Client: Which surface of the target does this binder cover?

Consultant: A largely hydrophobic helical patch, an adjoining strand, and a stretch rich in basic residues, all on a bacterial polymerase nucleotidyl transferase domain-containing protein. Every structure and change in binding here is computed, not measured.

Client: The target's sequence is: MKTLEEIKEWLVQHQSVLQERYQIRELGIFGSYIRQEQTESSDVDVLVEFSKTPSLLKFVNLENYLSDNLGVKVDLVHKAGLKPRIGKRILAEVVYL

The starting minibinder, 81 residues long, is: SEEAEELKMRIIEKLVRMLKRAFEDEGGEEVSEEERRRRMRRLARRLRRYYRRLAREEGDEEAYRLIEEAFDELERLIDAQ

Backbone model:
Amino acid sequence: MKTLEEIKEWLVQHQSVLQERYQIRELGIFGSYIRQEQTESSDVDVLVEFSKTPSLLKFVNLENYLSDNLGVKVDLVHKAGLKPRIGKRILAEVVYL
Amino acid sequence: SEEAEELKMRIIEKLVRMLKRAFEDEGGEEVSEEERRRRMRRLARRLRRYYRRLAREEGDEEAYRLIEEAFDELERLIDAQ
Repeated sequence: MKTLEEIKEWLVQHQSVLQERYQIRELGIFGSYIRQEQTESSDVDVLVEFSKTPSLLKFVNLENYLSDNLGVKVDLVHKAGLKPRIGKRILAEVVYL
Repeated sequence: SEEAEELKMRIIEKLVRMLKRAFEDEGGEEVSEEERRRRMRRLARRLRRYYRRLAREEGDEEAYRLIEEAFDELERLIDAQ
């Protein structure tokens, strides 16, 4: 099981590849991993903002790429698609890279 | 192809998770099963319009086809519950 620090380190190390291939402007982690409430079955909740909005296929491919490389299930959430109330809650806890 | 079928399945799974997340925050406490299904259909149709437009803007015919097939299945799943 990966720790929060291991996940952050991998994302930082691969940031340029992610930005180039997937047009990512910003990445953040939120949810149970940030609140230190994660279990072995917990997803890693990742908030993403794009410089160019991807197709659904590309979005799903990115999520799978992250999950495969991190060895943990990633739940990728698109910042621009959040409703204001839900977005406000996520933004209050998110830790950006 | 096998790759396209796998991708379609992953898209359907992602859409299901998106619906579940949306309703974990708002609903389920005092709404009827019919009302929940109606809200799911509404959100699914909104997502369908959004992603259909993005696929069209990219001119990706295969992406458009996969998205349409995935949303057809999603709506069938919503109606079956």

How do they meet?

Consultant: The binder's Leu7, Ile11 and Leu15, in helix 1, cover target Leu56, Leu57 and Val60, with help from helices 2 and 3. Binder Lys14, Arg17 and Arg21 form salt bridges to an acidic group of target residues: Asp45, Glu63 and Asp75. Each candidate carries mutations to the running best, initially this design.

Client: Do phenylalanine in place of Leu7 and glycine in place of Leu66 hurt binding?

Consultant: Yes, predicted binding suffers badly. Binder Leu7 rests against target Leu57, while Leu66 in helix 3 has no lasting contact. The candidate cannot be placed reliably on the target. A crowded ring or a helix loosened by glycine could be responsible.

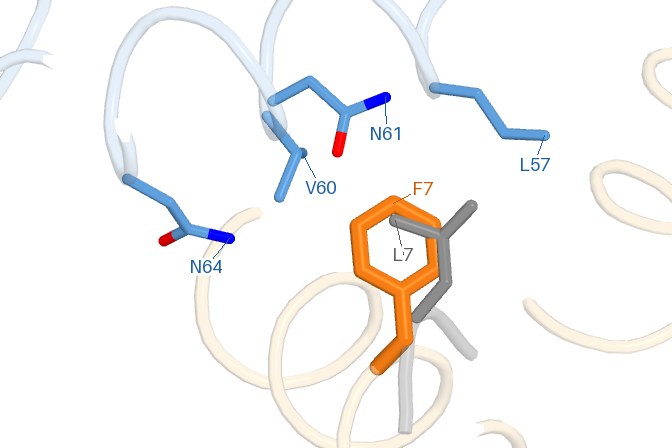
Phenylalanine in place of Leu7, with the old side chain gray, the new one orange, and target Leu57, Val60, Asn61 and Asn64 blue. Dashes in these pictures mark polar contacts in a single prediction; the discussion ignores those that don't recur across predictions.

Client: Is the candidate with aspartate in place of Glu26, leucine in place of Ala63 and glutamate in place of Leu66 an improvement?

Consultant: No, it's predicted to be a long step backward. In the running best, Glu26 pairs with target Lys83 and Ala63 sits against target Leu57. No trustworthy arrangement emerges afterward, so shortened reach and crowding are only possibilities.

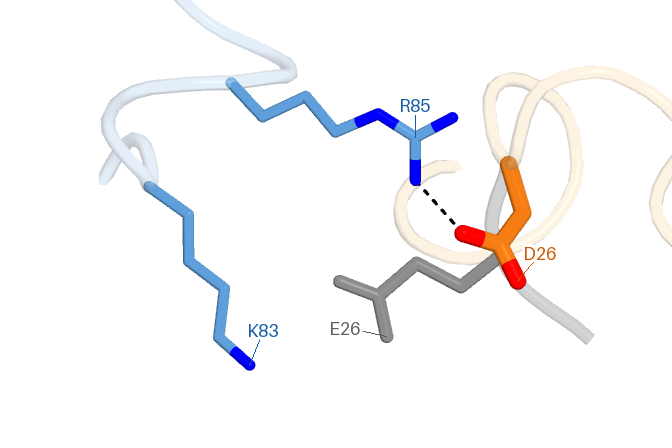
Aspartate in place of Glu26, with target Lys83 and Arg85.

Client: Do tyrosine in place of Arg21, serine in place of Arg38 and leucine in place of Ala63 give better affinity?

Consultant: No, far poorer predicted affinity, and no dependable binding position. Tyrosine cannot reproduce Arg21's salt bridges to target Asp45 and Asp75, while Arg38 in helix 2 has no stable contact to lose. Binder Leu63 recurs in a poor candidate, but again with companions.

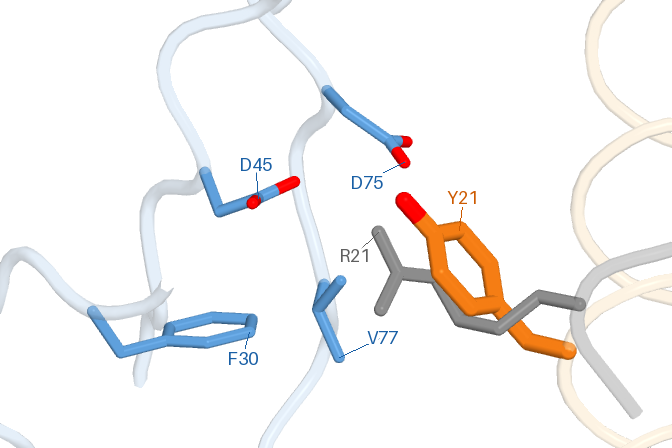
Tyrosine in place of Arg21, overlaid on the earlier pose, with target Asp45, Asp75 and Val77.

Client: Is complex formation favoured or disfavoured by valine in place of Ile11 and proline in place of Glu33?

Consultant: Favoured, in the prediction, and both carry forward. Valine touches target Leu56 and Val60 just as isoleucine does, and binder position 33 in helix 2 stays off the interface. The contacts don't explain the gain, and neither mutation can claim it alone.

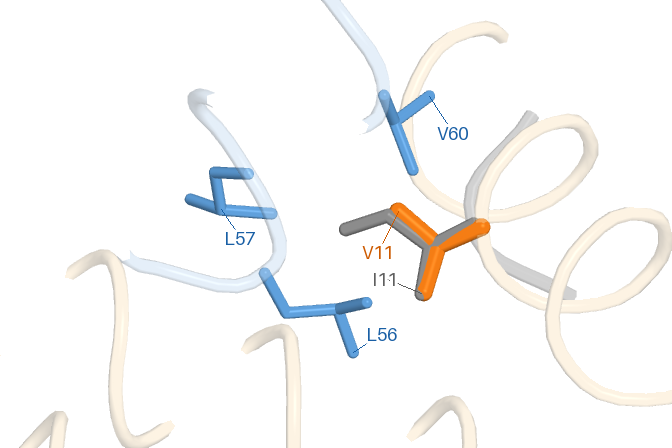
Valine in place of Ile11, with target Leu56, Leu57 and Val60.

Client: With leucine in place of Arg21, isoleucine in place of Asp25 and phenylalanine in place of Tyr51, how well does it bind?

Consultant: Probably far less well, as modelled, and its placement is uncertain. Binder Arg21 pairs with target acids, and Asp25 hydrogen-bonds to the backbone of target Arg85 and Ile86. Hydrophobic side chains can do neither job. Binder Tyr51, against target Leu56, also loses its hydroxyl.

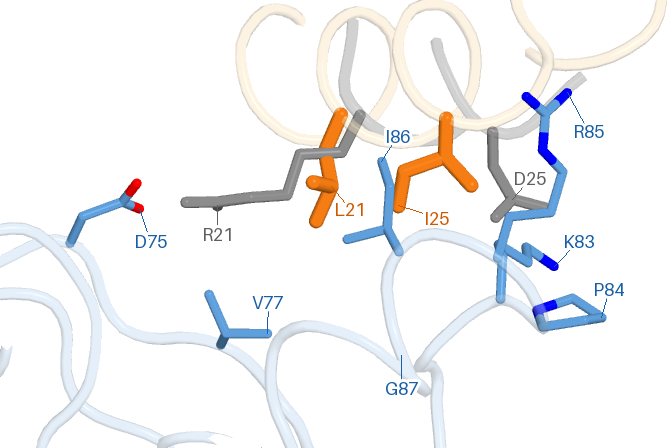
Isoleucine in place of Asp25 and leucine in place of Arg21, overlaid on the earlier pose, with target Asp75, Arg85 and Ile86.

Client: Does alanine in place of Ser32 hurt binding?

Consultant: No, predicted binding is essentially unchanged, and serine stays. Neither residue engages the target from this loop. The backbone of binder Asp25 gains a hydrogen bond to target Arg85, without evident benefit.

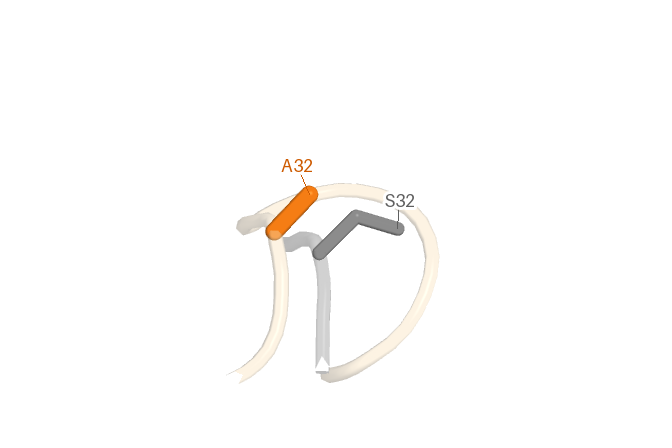
Alanine in place of Ser32, with no target residue close enough to draw.

Client: Is isoleucine in place of Phe71 an improvement over the running best?

Consultant: No, it's a large predicted setback. Phe71 in helix 3 only grazes target Leu56, and isoleucine loses that touch. Elsewhere, binder Asp25 loses contacts with target Lys83 and Arg85, while binder Tyr50 and Glu58 find new partners. This branched side chain may make the helices settle differently.

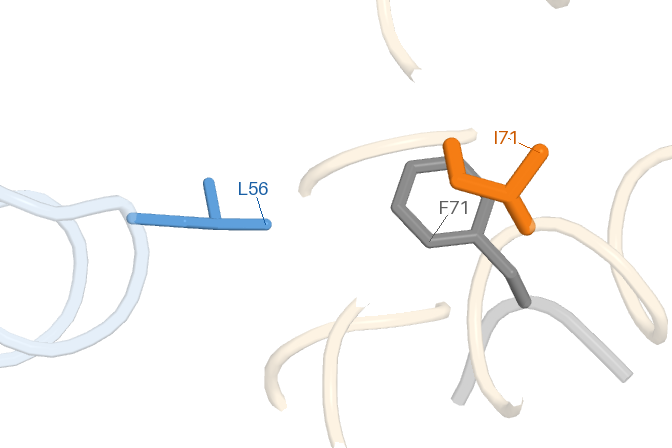
Isoleucine in place of Phe71, with target Leu56.

Client: Do serine in place of Arg10, phenylalanine in place of Met18 and glutamine in place of Glu24 raise affinity?

Consultant: No, computed affinity is much poorer. Arg10's packing against target Asn64 and Met18's against target Phe59 give way to glancing contacts, and Glu24's faint touch on target Ile86 disappears. Binder Asp25 also loses both bonds to the target backbone, suggesting that helix 1 sits less snugly.

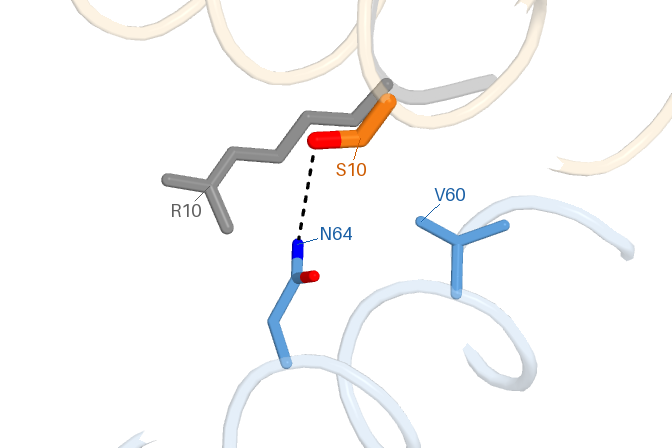
Serine in place of Arg10, with target Val60 and Asn64.

Client: Does methionine in place of Leu15 favour or disfavour complex formation?

Consultant: It's predicted to disfavour it strongly. Both side chains lie against target Leu56, so the contacts offer no explanation. Perhaps leucine's branched shape fits better than a flexible, straight chain.

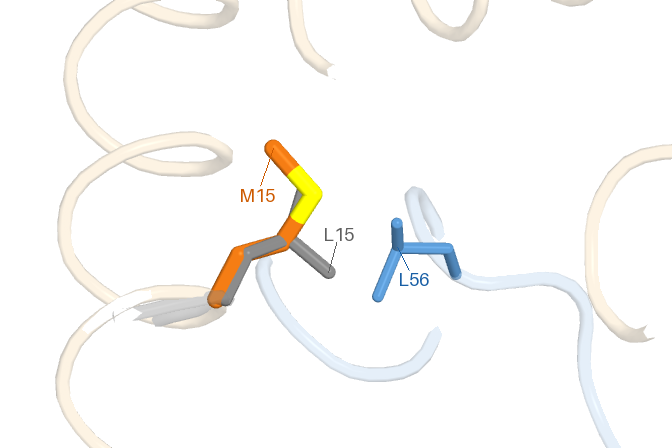
Methionine in place of Leu15, with target Leu56.

Client: With aspartate in place of Ala22, how well does it bind?

Consultant: Probably better than before, by prediction, so it joins the running best. Alanine in helix 1 hardly reaches target Lys83, whereas aspartate rests against it. Their opposite charges plausibly help, though no salt bridge appears. Binder Arg21 trades its bridge to target Asp45 for packing against target Ile86, and binder Asp25's backbone bonds to target Arg85.

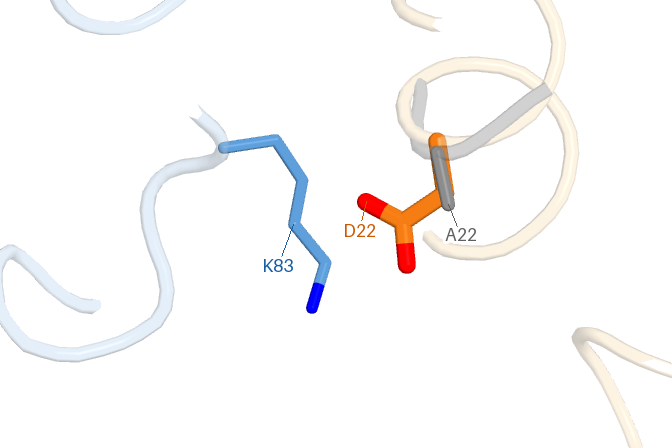
Aspartate in place of Ala22, with target Lys83.

Client: Does glutamate in place of Lys20 weaken binding?

Consultant: No, modelled binding is about the same, and lysine is kept. This helix 1 position has no regular target partner with either charge, which may explain the tolerance. Binder Leu66 picks up contact with target Leu57.

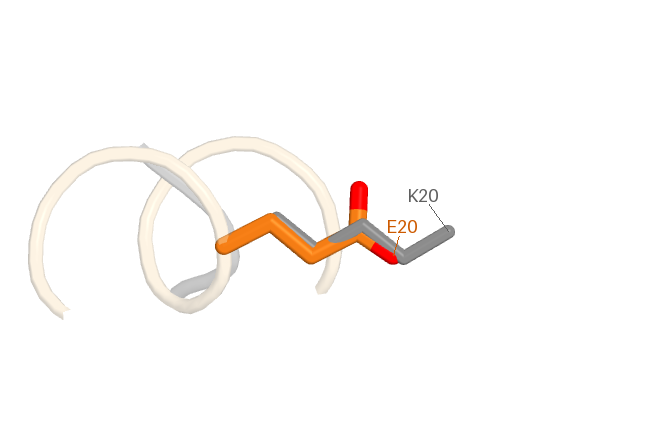
Glutamate in place of Lys20, with no target residue within drawing distance.

Client: Is tryptophan in place of Asp22 an improvement?

Consultant: No, it's a predicted step backward. Tryptophan still lies against target Lys83 and adds a hydrogen bond through its own backbone. But binder Asp25 loses its bonds to the backbone of target Arg85 and Ile86, and new salt bridges to target Asp45 and Arg89 apparently don't compensate. A small acid seems to suit this spot better than alanine or a bulky ring.

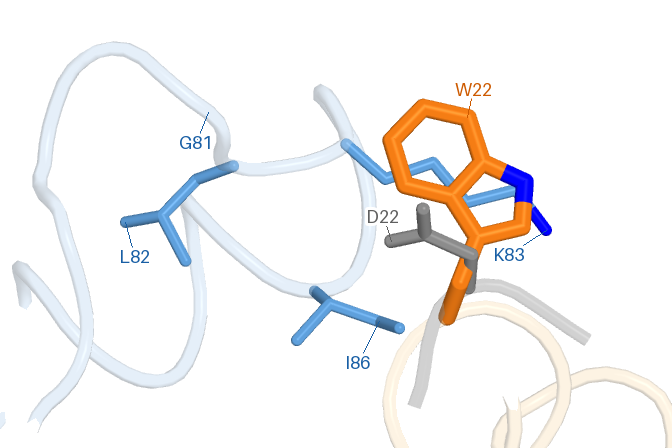
Tryptophan in place of Asp22, with target Gly81, Leu82, Lys83 and Ile86.

Client: Do phenylalanine in place of Leu54, aspartate in place of Glu58 and isoleucine in place of Leu66 give better affinity?

Consultant: No, expected affinity is about equal, so none is retained. In helix 2, Phe54 keeps leucine's contact with target Thr53, and Asp58 turns a light touch on target Ser55 into a hydrogen bond. Binder Ile66 settles against target Leu57 as binder Ala63 leaves it. Added contacts need not mean a gain.

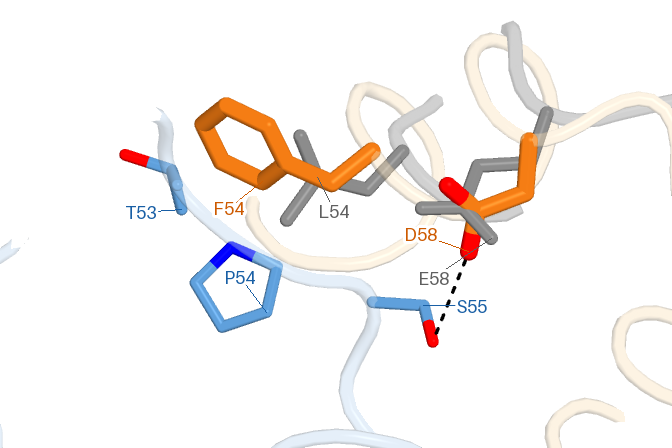
Phenylalanine in place of Leu54 and aspartate in place of Glu58, with target Thr53, Pro54 and Ser55.

Client: Is the complex favoured or disfavoured by leucine in place of Val11, alanine in place of Asp22 and aspartate in place of Glu24?

Consultant: Heavily disfavoured, as computed. Leucine adds target Leu57 to valine's partners, but the other mutations give up contacts with target Lys83 and Ile86, and binder Asp25 loosens from target Arg85. Undoing the helpful Asp22 probably contributes, though its share is unknown.

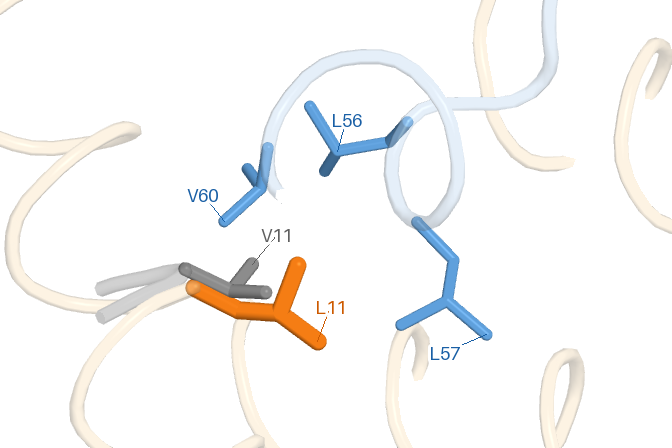
Leucine in place of Val11, with target Leu56, Leu57 and Val60.

Client: With leucine in place of Phe23, isoleucine in place of Leu43 and glutamate in place of Arg46, how well does it bind?

Consultant: Probably better, the prediction says, and all three carry forward. Arg46 in helix 2 holds a positive charge near target Lys83, whereas glutamate brushes that lysine with a negative one. Relief of repulsion is plausible. The other two positions stay off the interface but could help the binder's own packing.

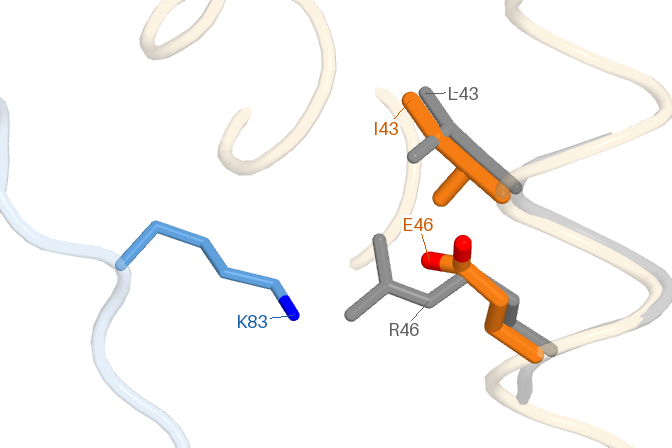
Glutamate in place of Arg46 and isoleucine in place of Leu43, with target Lys83.

Client: Does aspartate in place of Glu69 hurt binding?

Consultant: No, predicted binding holds level, and glutamate stays. The charge is conserved, and neither acid keeps contact with the target from helix 3.

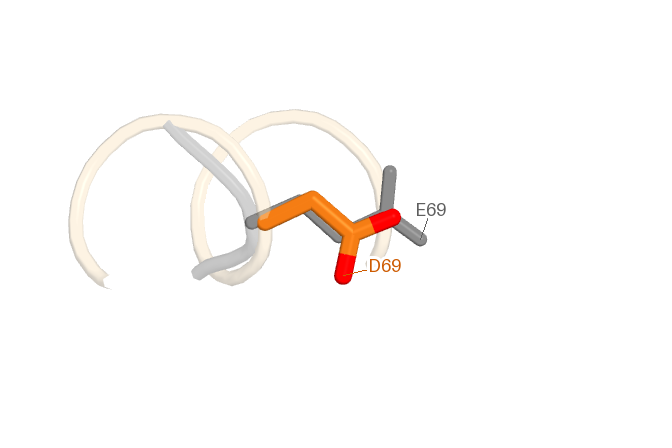
Aspartate in place of Glu69, with no target residue near enough to show.

Client: Is the candidate with lysine in place of Glu58 and glycine in place of Phe71 an improvement?

Consultant: No, it's predicted to be on par, and is set aside. Where Glu58 skims target Thr53, lysine bonds to that residue's backbone and lies along target Pro54 and Ser55. Binder positions 67 and 71 lose touch with target Leu56. Gains may offset losses, or isoleucine's earlier cost may reflect its own shape more than the missing ring.

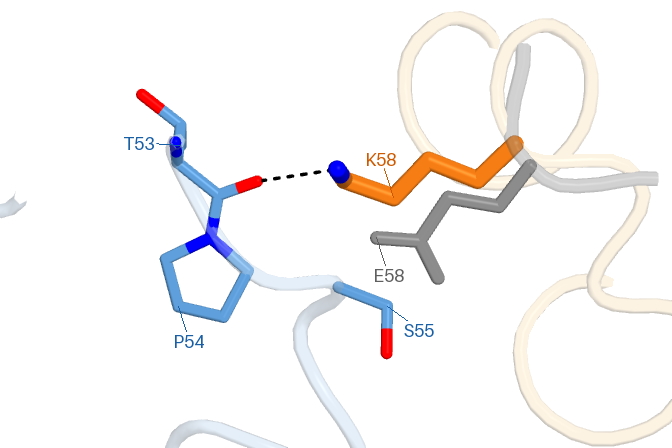
Lysine in place of Glu58, with target Thr53, Pro54 and Ser55.

Client: Do tyrosine in place of Asp25, arginine in place of Tyr51 and isoleucine in place of Glu58 give better affinity?

Consultant: No, far poorer predicted affinity, with no convincing placement. The mutations remove the carboxylate that holds the backbone of target Arg85 and Ile86, put a charge where Tyr51 meets hydrophobic target Leu56, and alter a marginal contact with target Thr53. The first two look the likelier causes.

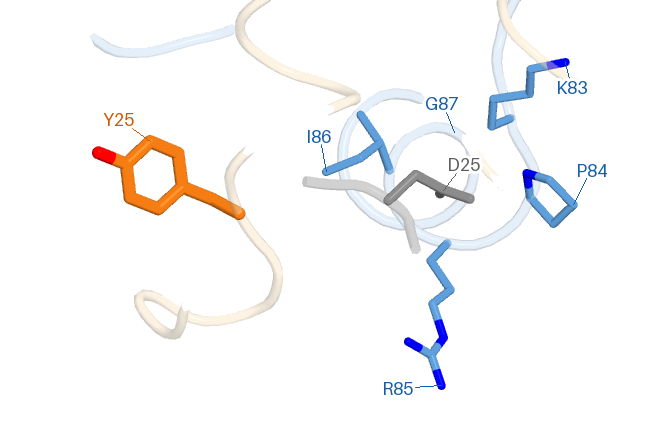
Tyrosine in place of Asp25, overlaid on the earlier pose, with target Lys83, Arg85 and Ile86.

Client: Which design comes out best overall?

Consultant: The one carrying Val11, Asp22, Leu23, Pro33, Ile43 and Glu46. It is predicted to bind far better than the start, with a confidently modelled interface. Its sequence is: SEEAEELKMRVIEKLVRMLKRDLEDEGGEEVSPEERRRRMRRIARELRRYYRRLAREEGDEEAYRLIEEAFDELERLIDAQ

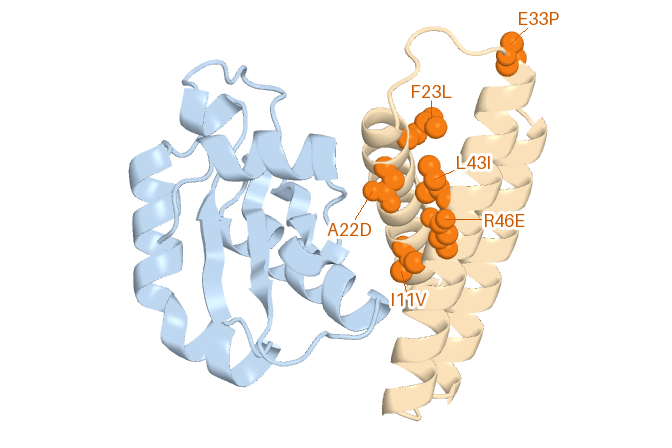
The whole final complex, with the target pale blue, the binder pale orange, and side chains that differ from the start as orange spheres.

Client: What does this target want from a binder?

Consultant: The predictions favour compact hydrophobic side chains over target Leu56, Leu57 and Val60: binder Leu7, Val11 and Leu15, supported by Tyr51, Ala63 and Ile67. Binder Met18 covers target Phe59, while positive binder Lys14, Arg17 and Arg21 meet target Glu63 and Asp75. Along target Lys83 to Ile86, they favour small acids, with binder Asp22 against the lysine and Asp25 holding the backbone, and possibly an acid at binder position 46.

They argue against methionine at binder position 15, tryptophan at 22 and isoleucine at 71. Replacing binder Arg21 or Asp25, or enlarging Ala63, also looks risky, though that evidence comes only from combined mutations. The single mutations off the interface, at binder positions 20, 32 and 69, make little predicted difference.